# Designing a minibinder against a SnoaL-like protein

The starting design is a 66-residue minibinder with three helices, set against a SnoaL-like protein from Cyclobacteriaceae. All structures and outcomes here are computed predictions, untested by experiment.

Target: MLKTQLSTILFVLLLSFTAKGQIESNIINAAHAYARAQINSDVEAILNFTHPGLIEQAGGREEMKKTWQKIYDNQQSKGIRLQEFRVKEPIQHTRSSGEIHALVPVVTTSKVPGGQLITETNLIAVSEEGNDRWYFLETTSIDERNVTKVLEKWDGSLILPFKKAPVFKEDKK

Starting design: MKEEEEKKLEKLLEEKWDELLEFVGLIFGGFPHIFYRMIVEKDEELVKIVRKIAKQIVRNRLKKEE

Co-folded model of the target and the binder:
Amino acid sequence: MLKTQLSTILFVLLLSFTAKGQIESNIINAAHAYARAQINSDVEAILNFTHPGLIEQAGGREEMKKTWQKIYDNQQSKGIRLQEFRVKEPIQHTRSSGEIHALVPVVTTSKVPGGQLITETNLIAVSEEGNDRWYFLETTSIDERNVTKVLEKWDGSLILPFKKAPVFKEDKK
Amino acid sequence: MKEEEEKKLEKLLEEKWDELLEFVGLIFGGFPHIFYRMIVEKDEELVKIVRKIAKQIVRNRLKKEE
Repeated sequence: MLKTQLSTILFVLLLSFTAKGQIESNIINAAHAYARAQINSDVEAILNFTHPGLIEQAGGREEMKKTWQKIYDNQQSKGIRLQEFRVKEPIQHTRSSGEIHALVPVVTTSKVPGGQLITETNLIAVSEEGNDRWYFLETTSIDERNVTKVLEKWDGSLILPFKKAPVFKEDKK
Repeated sequence: MKEEEEKKLEKLLEEKWDELLEFVGLIFGGFPHIFYRMIVEKDEELVKIVRKIAKQIVRNRLKKEE
């Protein structure tokens, strides 16, 4: 009796760990795919990771695609390029009103005139429960005052980290 | 007249420019942080690109207030 109850409790705990690990793996895998899309300037993939409400506010998918291309062309003409987009752990996630929300730490490195800019920041990952579709928001411009204007179901259970200033690494010459 | 509506839009855009730049970052799903600090305010061409989206955001906000 007592040994059987302990074995059952241990088995349930193991199953719980497996389920939690799967959700985190799905988030991290999606974040890596998003990072690759950004590194490759893959606008179609980036738009697939962009919340439909944001696309609509920007004037639709085609308009947003044109704007991305113009911005990339401008950056390229100035010698600016995203060089590294590194996904870090640990992540945090929660459920709110039928959505999964996550904070995903990232480090980005951009080539700029005279050197590199290195930024430690976070992504918010969003999915509807029962859906394997992920959307990402970069949070450099996000705080508790404005996050709900995009994510209406954001409930504050995830704490947005304190903002870090970017670091400039000068080229040697 | 139409001019009054355009003046209201331009006034809001100017008053809220810094906040609108932050929202443009959200709308485009994570423009590099450096875009806002080093390029947007110094590049007239990039500013025009960003103002177009910012104007759309302000228009949508004004419609919701009606």

On the binder's first helix, Leu26 rests on target Ile142 and Val150, and Ile27 on target Leu54. The following loop lays Phe28 and Phe31 against target Trp68 and its neighbours. Binder Asp43 pairs with target Lys78, and the third helix runs past target Asn74, Lys70 and Ala58. Each mutant below alters the working design, meaning the best binder so far.

## Ile27 to Val

Ile27, on the first helix, touches target Leu54. Shortening it to Val makes for an essentially unchanged binder in the prediction. Valine still reaches Leu54 and also meets target Met64, so either branched hydrophobe seems to fit. The working design keeps Ile.

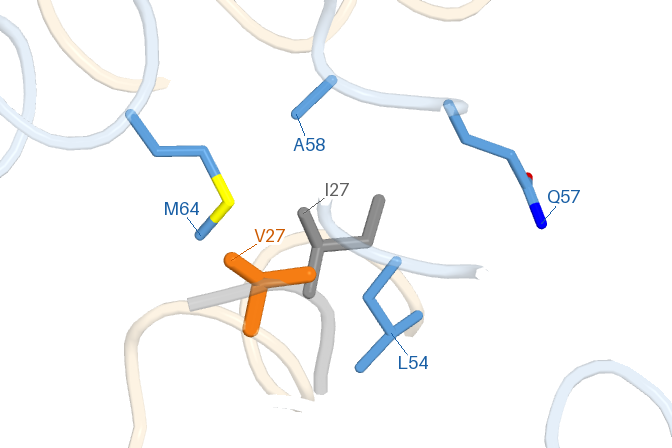
Ile27 to Val beside target Leu54 and Met64, with the old side chain gray, the new one orange and target residues blue. These views use one predicted model apiece and draw its polar contacts as dashes; the description keeps to bonds found in a majority of the models.

## Phe28 to Asn

Loop residue Phe28 lies against target Met64, Thr67 and Trp68. The Asn mutant is predicted to be a worse binder than the working design and is dropped. It has no reliable placement on the target. A small polar amide probably cannot replace a ring on this largely nonpolar patch.

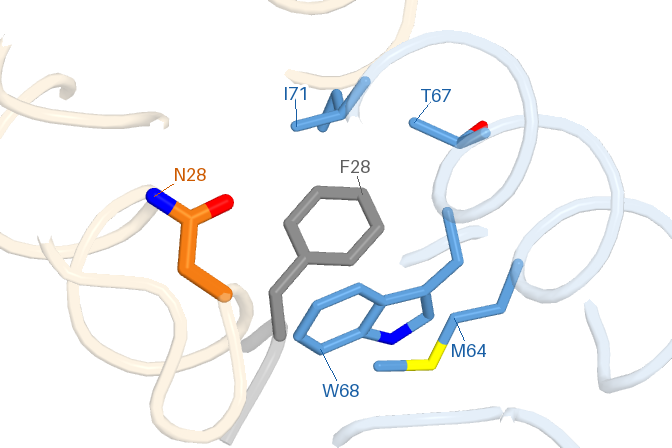
Phe28 to Asn, laid onto the earlier pose, near target Met64, Thr67 and Trp68.

## Gly30 to Lys, Tyr36 to Thr, Asp43 to Thr, Lys52 to Arg

Gly30 grazes target Tyr34, Gln38 and Glu138, while Tyr36 has no steady partner. Asp43 forms a salt bridge with target Lys78, and Lys52 sits near the like charge of target Lys70. Together, these mutations are expected to make binding less potent and are discarded. No dependable pose emerges. Crowding at position 30 or loss of the salt bridge could be responsible.

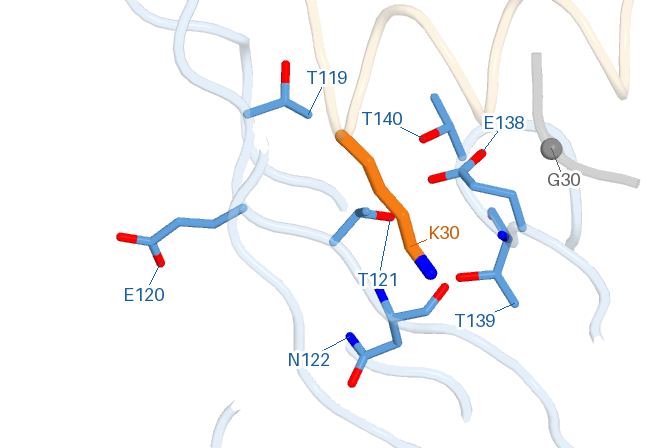
Gly30 to Lys, laid onto the earlier pose, near target Thr119, Glu138 and Thr140.

## Leu26 to Ile

Leu26, on the first helix, contacts target Ile142 and Val150. In this model, Ile appears to leave the binder far better at binding, and it enters the working design.

Isoleucine keeps both contacts and adds target Ser141. Binder Glu22 gains a salt bridge with target Arg145, although binder Phe31 leaves target Trp68. Branching closer to the backbone may seat the helix more snugly.

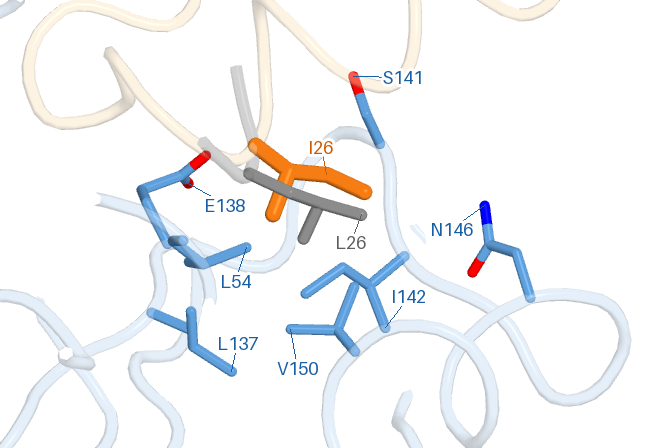
Leu26 to Ile among target Ser141, Ile142 and Val150.

## Glu22 to Arg, Phe23 to Ile, Lys52 to Tyr, Asn60 to Arg

Glu22 pairs with target Arg145, Phe23 covers target Leu54 and Gln57, and Lys52 lies near target Lys70. Asn60 hydrogen-bonds to the backbone of target Glu56 and Gln57. The combination is a predicted loss for binding and is set aside.

Arg22 finds target Asp143 but faces the positive Arg145, and Ile23 only brushes target Gln57. These costs may outweigh new hydrogen bonds from Tyr52 to target Glu63 and from Arg60 to the backbone of target Gly59.

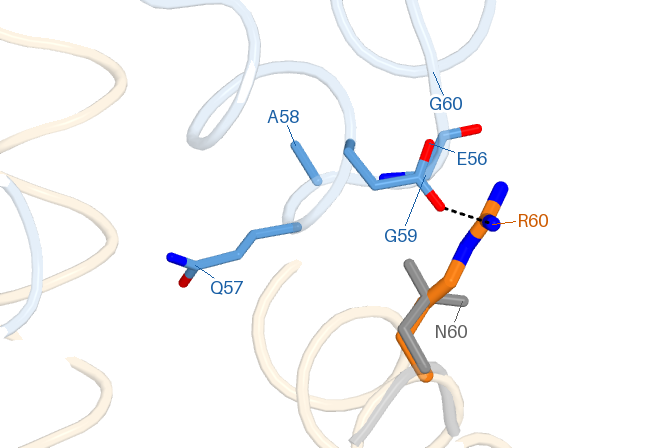
Asn60 to Arg beside target Glu56, Gln57 and Gly59.

## Ile57 to Leu

Ile57, on the third helix, only skims target Gln57 and Ala58. The Leu mutant's computed binding is far weaker than that of the working design, so Ile stays.

Leucine settles against target Gln57, but binder Phe23 loses target Leu54 and binder Asp43 loses its hydrogen bond to target Asn74. The new shape may disturb how the helices sit, though the local contacts hardly explain so large an effect.

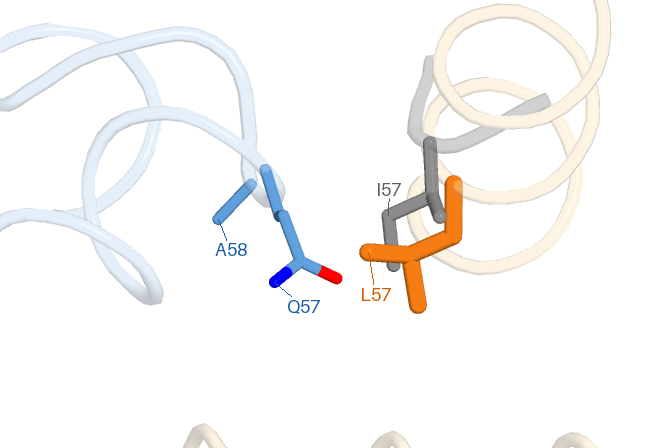
Ile57 to Leu beside target Gln57 and Ala58.

## Arg37 to Lys, Asp43 to Gln, Glu45 to Val

Arg37, on the second helix, hydrogen-bonds to target Asn74 and leans on target Lys78 and Ile80. Asp43 also engages Asn74 and Lys78, while Glu45 grazes Asn74. These mutations make for a far worse predicted binder and are rejected. None of the new residues holds a steady target contact, which suggests that this polar network matters as a group.

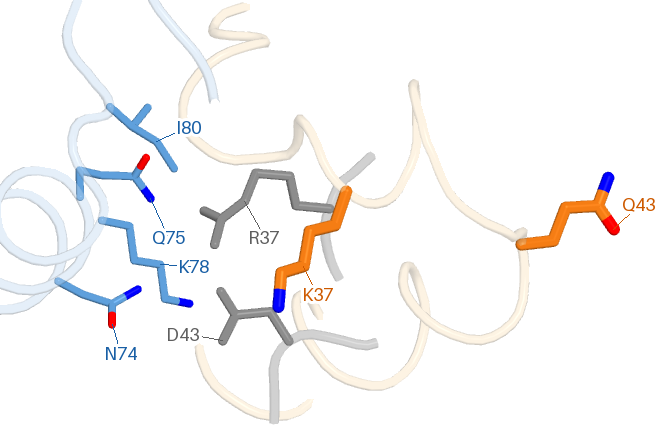
Arg37 to Lys and Asp43 to Gln near target Asn74, Lys78 and Ile80.

## Gly29 to Pro, Phe31 to Glu, Ile49 to Val

In the loop, Gly29 lightly touches target Glu138, and Phe31 just reaches target Gln38. Ile49, on the third helix, rests on target Lys70. This mutant is modelled as a better binder and becomes the working design.

Pro29 lies against target Trp68 and Glu138. Glu31 contacts target Thr119 and hydrogen-bonds through its backbone to target Ser110, while Val49 keeps target Lys70. Binder Pro32 gains target Ile80 and Leu117. A stiffer, better-seated loop is plausible, but this mutant cannot apportion the credit.

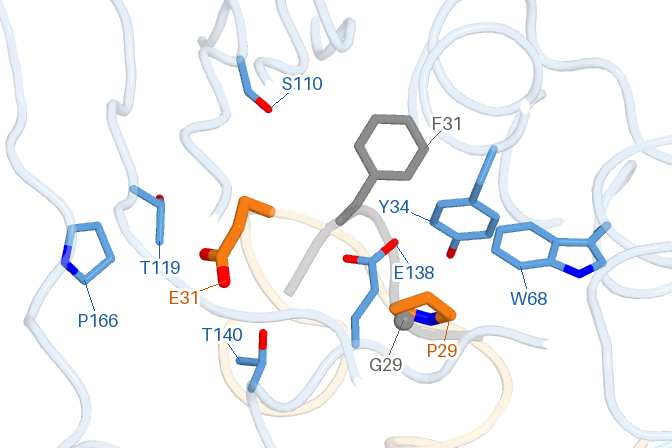
Phe31 to Glu and Gly29 to Pro near target Trp68, Ser110, Thr119 and Glu138.

## Phe23 to Ser, Glu31 to Tyr, Pro32 to Lys, Ile53 to Val

Phe23 covers target Leu54 and Gln57, and Glu31 meets target Ser110 and Thr119. Pro32 nestles among target Ile80, Val112 and Leu117, and Ile53 touches target Glu63 and Thr67. The set is predicted to render the binder far less potent and is abandoned. Its position on the target is uncertain, perhaps because several nonpolar contacts are stripped at once.

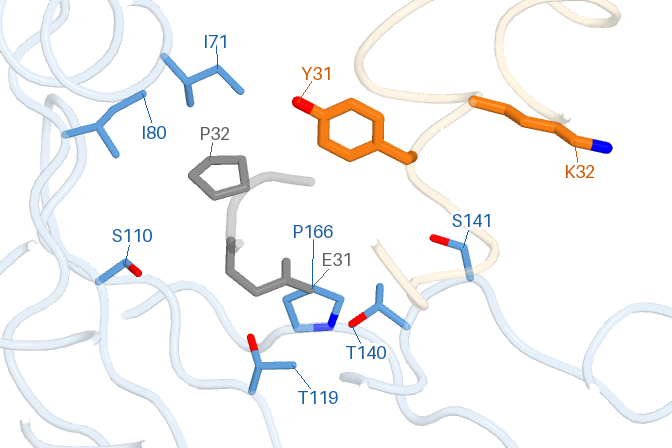
Glu31 to Tyr and Pro32 to Lys, laid onto the earlier pose, near target Ile80, Ser110 and Thr119.

## Leu9 to Ile, Glu19 to Asp, Gln56 to Asn, Lys63 to Arg

Of these binder residues, only Gln56 steadily touches the target, at Glu63. In the model, the mutations appear to leave the binder better at binding, and all four are carried forward.

Asn56 hydrogen-bonds to target Glu63, and binder Phe23 gains target Ala58. The shorter amide may be better placed, although the other three mutations, still without steady contacts, could contribute indirectly.

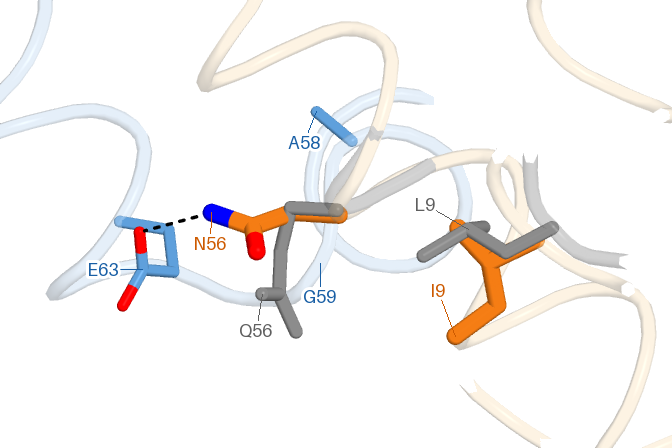
Gln56 to Asn and Leu9 to Ile, with target Ala58, Gly59 and Glu63 drawn.

## Ile27 to Val, Glu31 to Gly, Pro32 to Leu, Asp43 to Glu

Ile27 touches target Leu54 and Met64, and Asp43 hydrogen-bonds to target Asn74. Glu31 and Pro32 hold the loop against target Ser110, Thr119, Ile80, Val112 and Leu117. The combination is a large predicted loss for binding and is not kept.

No trustworthy pose results. Val27 was tolerated alone earlier, so suspicion falls on a more flexible loop or the longer acid at position 43.

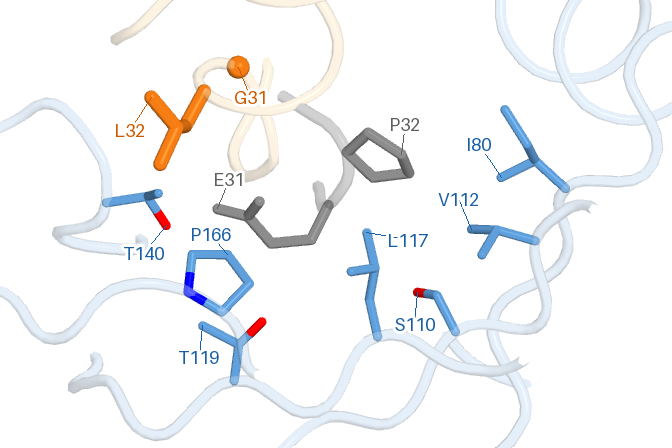
Pro32 to Leu and Glu31 to Gly, laid onto the earlier pose, near target Ile80, Ser110, Val112 and Leu117.

## Phe23 to Asp, Glu45 to Gln, Lys52 to Asn, Ile57 to Phe

Phe23 spans target Leu54, Gln57, Ala58 and Val150, and Glu45 hydrogen-bonds to target Asn74. Lys52 remains near target Lys70, and Ile57 touches target Ala58. This mutant's predicted binding is far weaker, so the working design stands.

The binder shifts. Asp23 trades its packing for a salt bridge with target Lys149, Gln45 loses the hydrogen bond, Asn52 has no steady partner, and Phe57 rests on target Gln57 and Ala58. Binder Ile26 loses target Val150, and binder Glu31 its contacts. A new charge pair probably cannot repay so much lost packing.

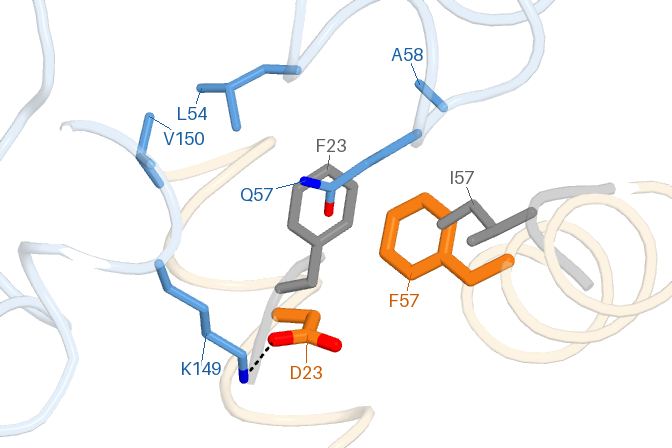
Phe23 to Asp and Ile57 to Phe near target Leu54, Gln57, Ala58 and Lys149.

## Ile26 to Lys

Ile26 sits against target Ile142 and Val150. Lys makes for a far worse binder in the prediction and is rejected.

Lysine still touches both and adds a backbone hydrogen bond with target Glu138, but binder Glu22 loses its salt bridge to target Arg145. A flexible, charged side chain likely suits this hydrophobic site poorly.

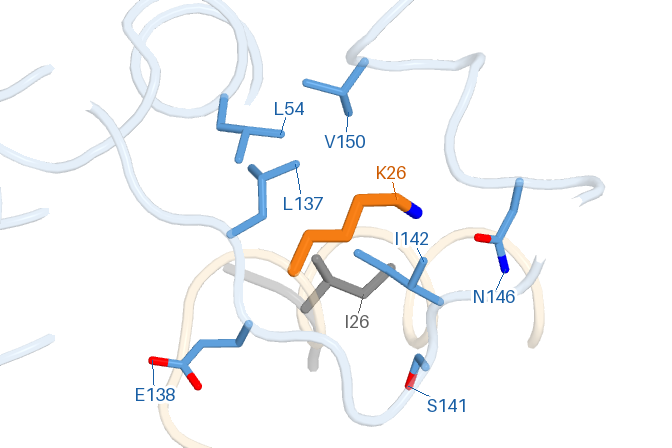
Ile26 to Lys among target Glu138, Ile142 and Val150.

## Pro29 to Asn

Loop residue Pro29 contacts target Trp68 and Glu138. The Asn mutant is computed to be a far worse binder, so Pro remains.

Asparagine keeps Glu138 but leaves Trp68, and binder Glu31 loses target Thr119. Proline probably supplies both a nonpolar face for the tryptophan and a restraint on the loop.

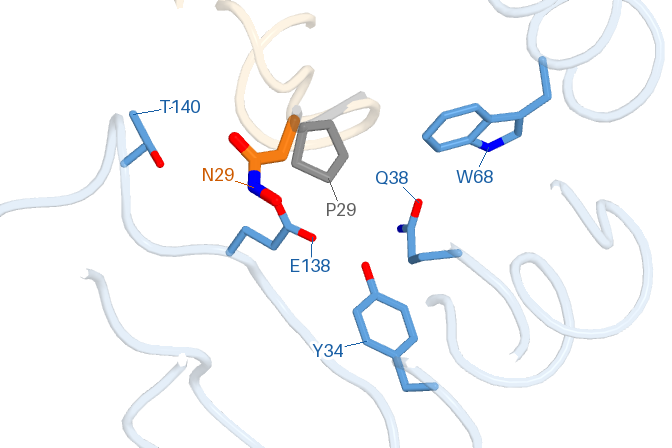
Pro29 to Asn beside target Trp68 and Glu138.

## Ile53 to Thr

Ile53, on the third helix, leans on target Glu63 and Thr67. Thr is expected to render the binder less potent and is dropped.

Threonine scarcely reaches Thr67, and binder Phe23, Ile27 and Ile57 each lose packing on the target. The larger hydrophobe may support the surrounding interface.

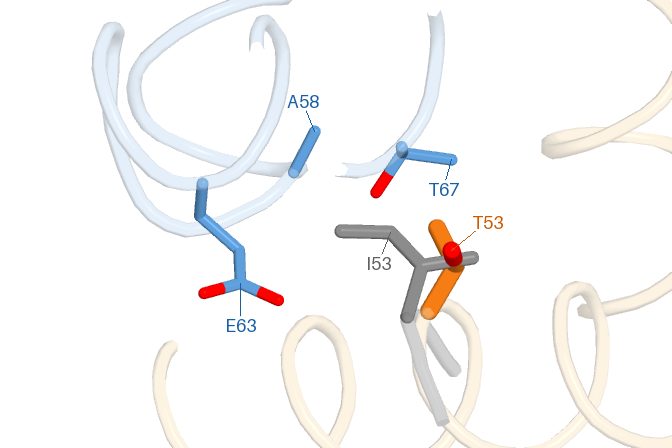
Ile53 to Thr near target Ala58, Glu63 and Thr67.

## Ile26 to Leu, Glu31 to Lys, Glu45 to Arg, Asn56 to Ala

Ile26 touches target Ile142 and Val150, and Glu31 meets target Ser110 and Thr119. Glu45 and Asn56 hydrogen-bond to target Asn74 and Glu63, respectively. In this model, the set appears to leave the binder far worse at binding, and it is discarded.

The mutant has no convincing pose. Returning to Leu26 undoes an earlier gain, but two charge reversals and the removal of an amide may also contribute.

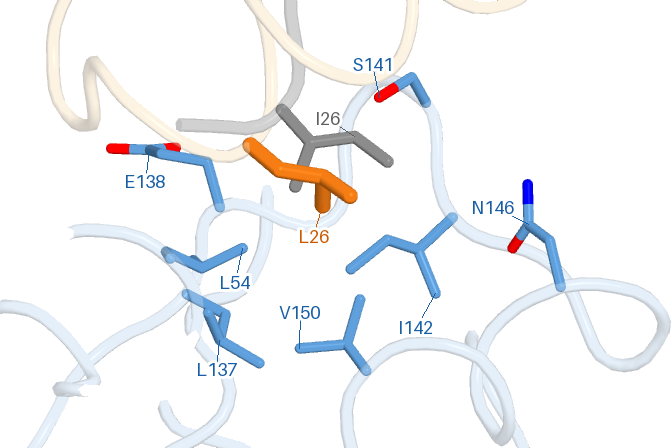
Ile26 to Leu, with target Ser141, Ile142 and Val150 drawn.

## The final design and the target's preferences

The best design carries Leu26 to Ile, Gly29 to Pro, Phe31 to Glu, Ile49 to Val, Leu9 to Ile, Glu19 to Asp, Gln56 to Asn and Lys63 to Arg. It is predicted to bind far better than the start, with a confidently modelled interface.

Final design: MKEEEEKKIEKLLEEKWDDLLEFVGIIFPGEPHIFYRMIVEKDEELVKVVRKIAKNIVRNRLRKEE

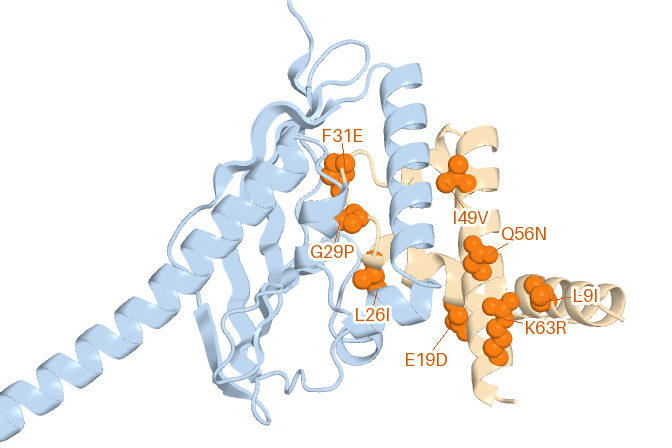
The final complex, target pale blue and binder pale orange, with side chains that differ from the start as orange spheres.

The predictions favor a well-fitted nonpolar centre. Single mutations support binder Ile26 against target Ile142 and Val150, Phe28 and Pro29 against target Trp68, Ile53 against target Thr67, and Ile57 beside target Ala58. Binder position 27 accepts Ile or Val.

Evidence from combined mutations is less specific. It favors binder Phe23 over target Leu54, and Glu31 and Pro32 against the target strands bearing Ser110 and Leu117. It also favors polar partners at the rim: binder Glu22 for target Arg145 and Lys149, Arg37, Asp43 and Glu45 for target Asn74, and Asn56 for target Glu63.

The predictions argue against polar or charged residues at the nonpolar anchors, loosening the loop, and dismantling the network around target Asn74. They also warn against treating Leu and Ile as interchangeable, since Ile is strongly preferred at both binder positions 26 and 57.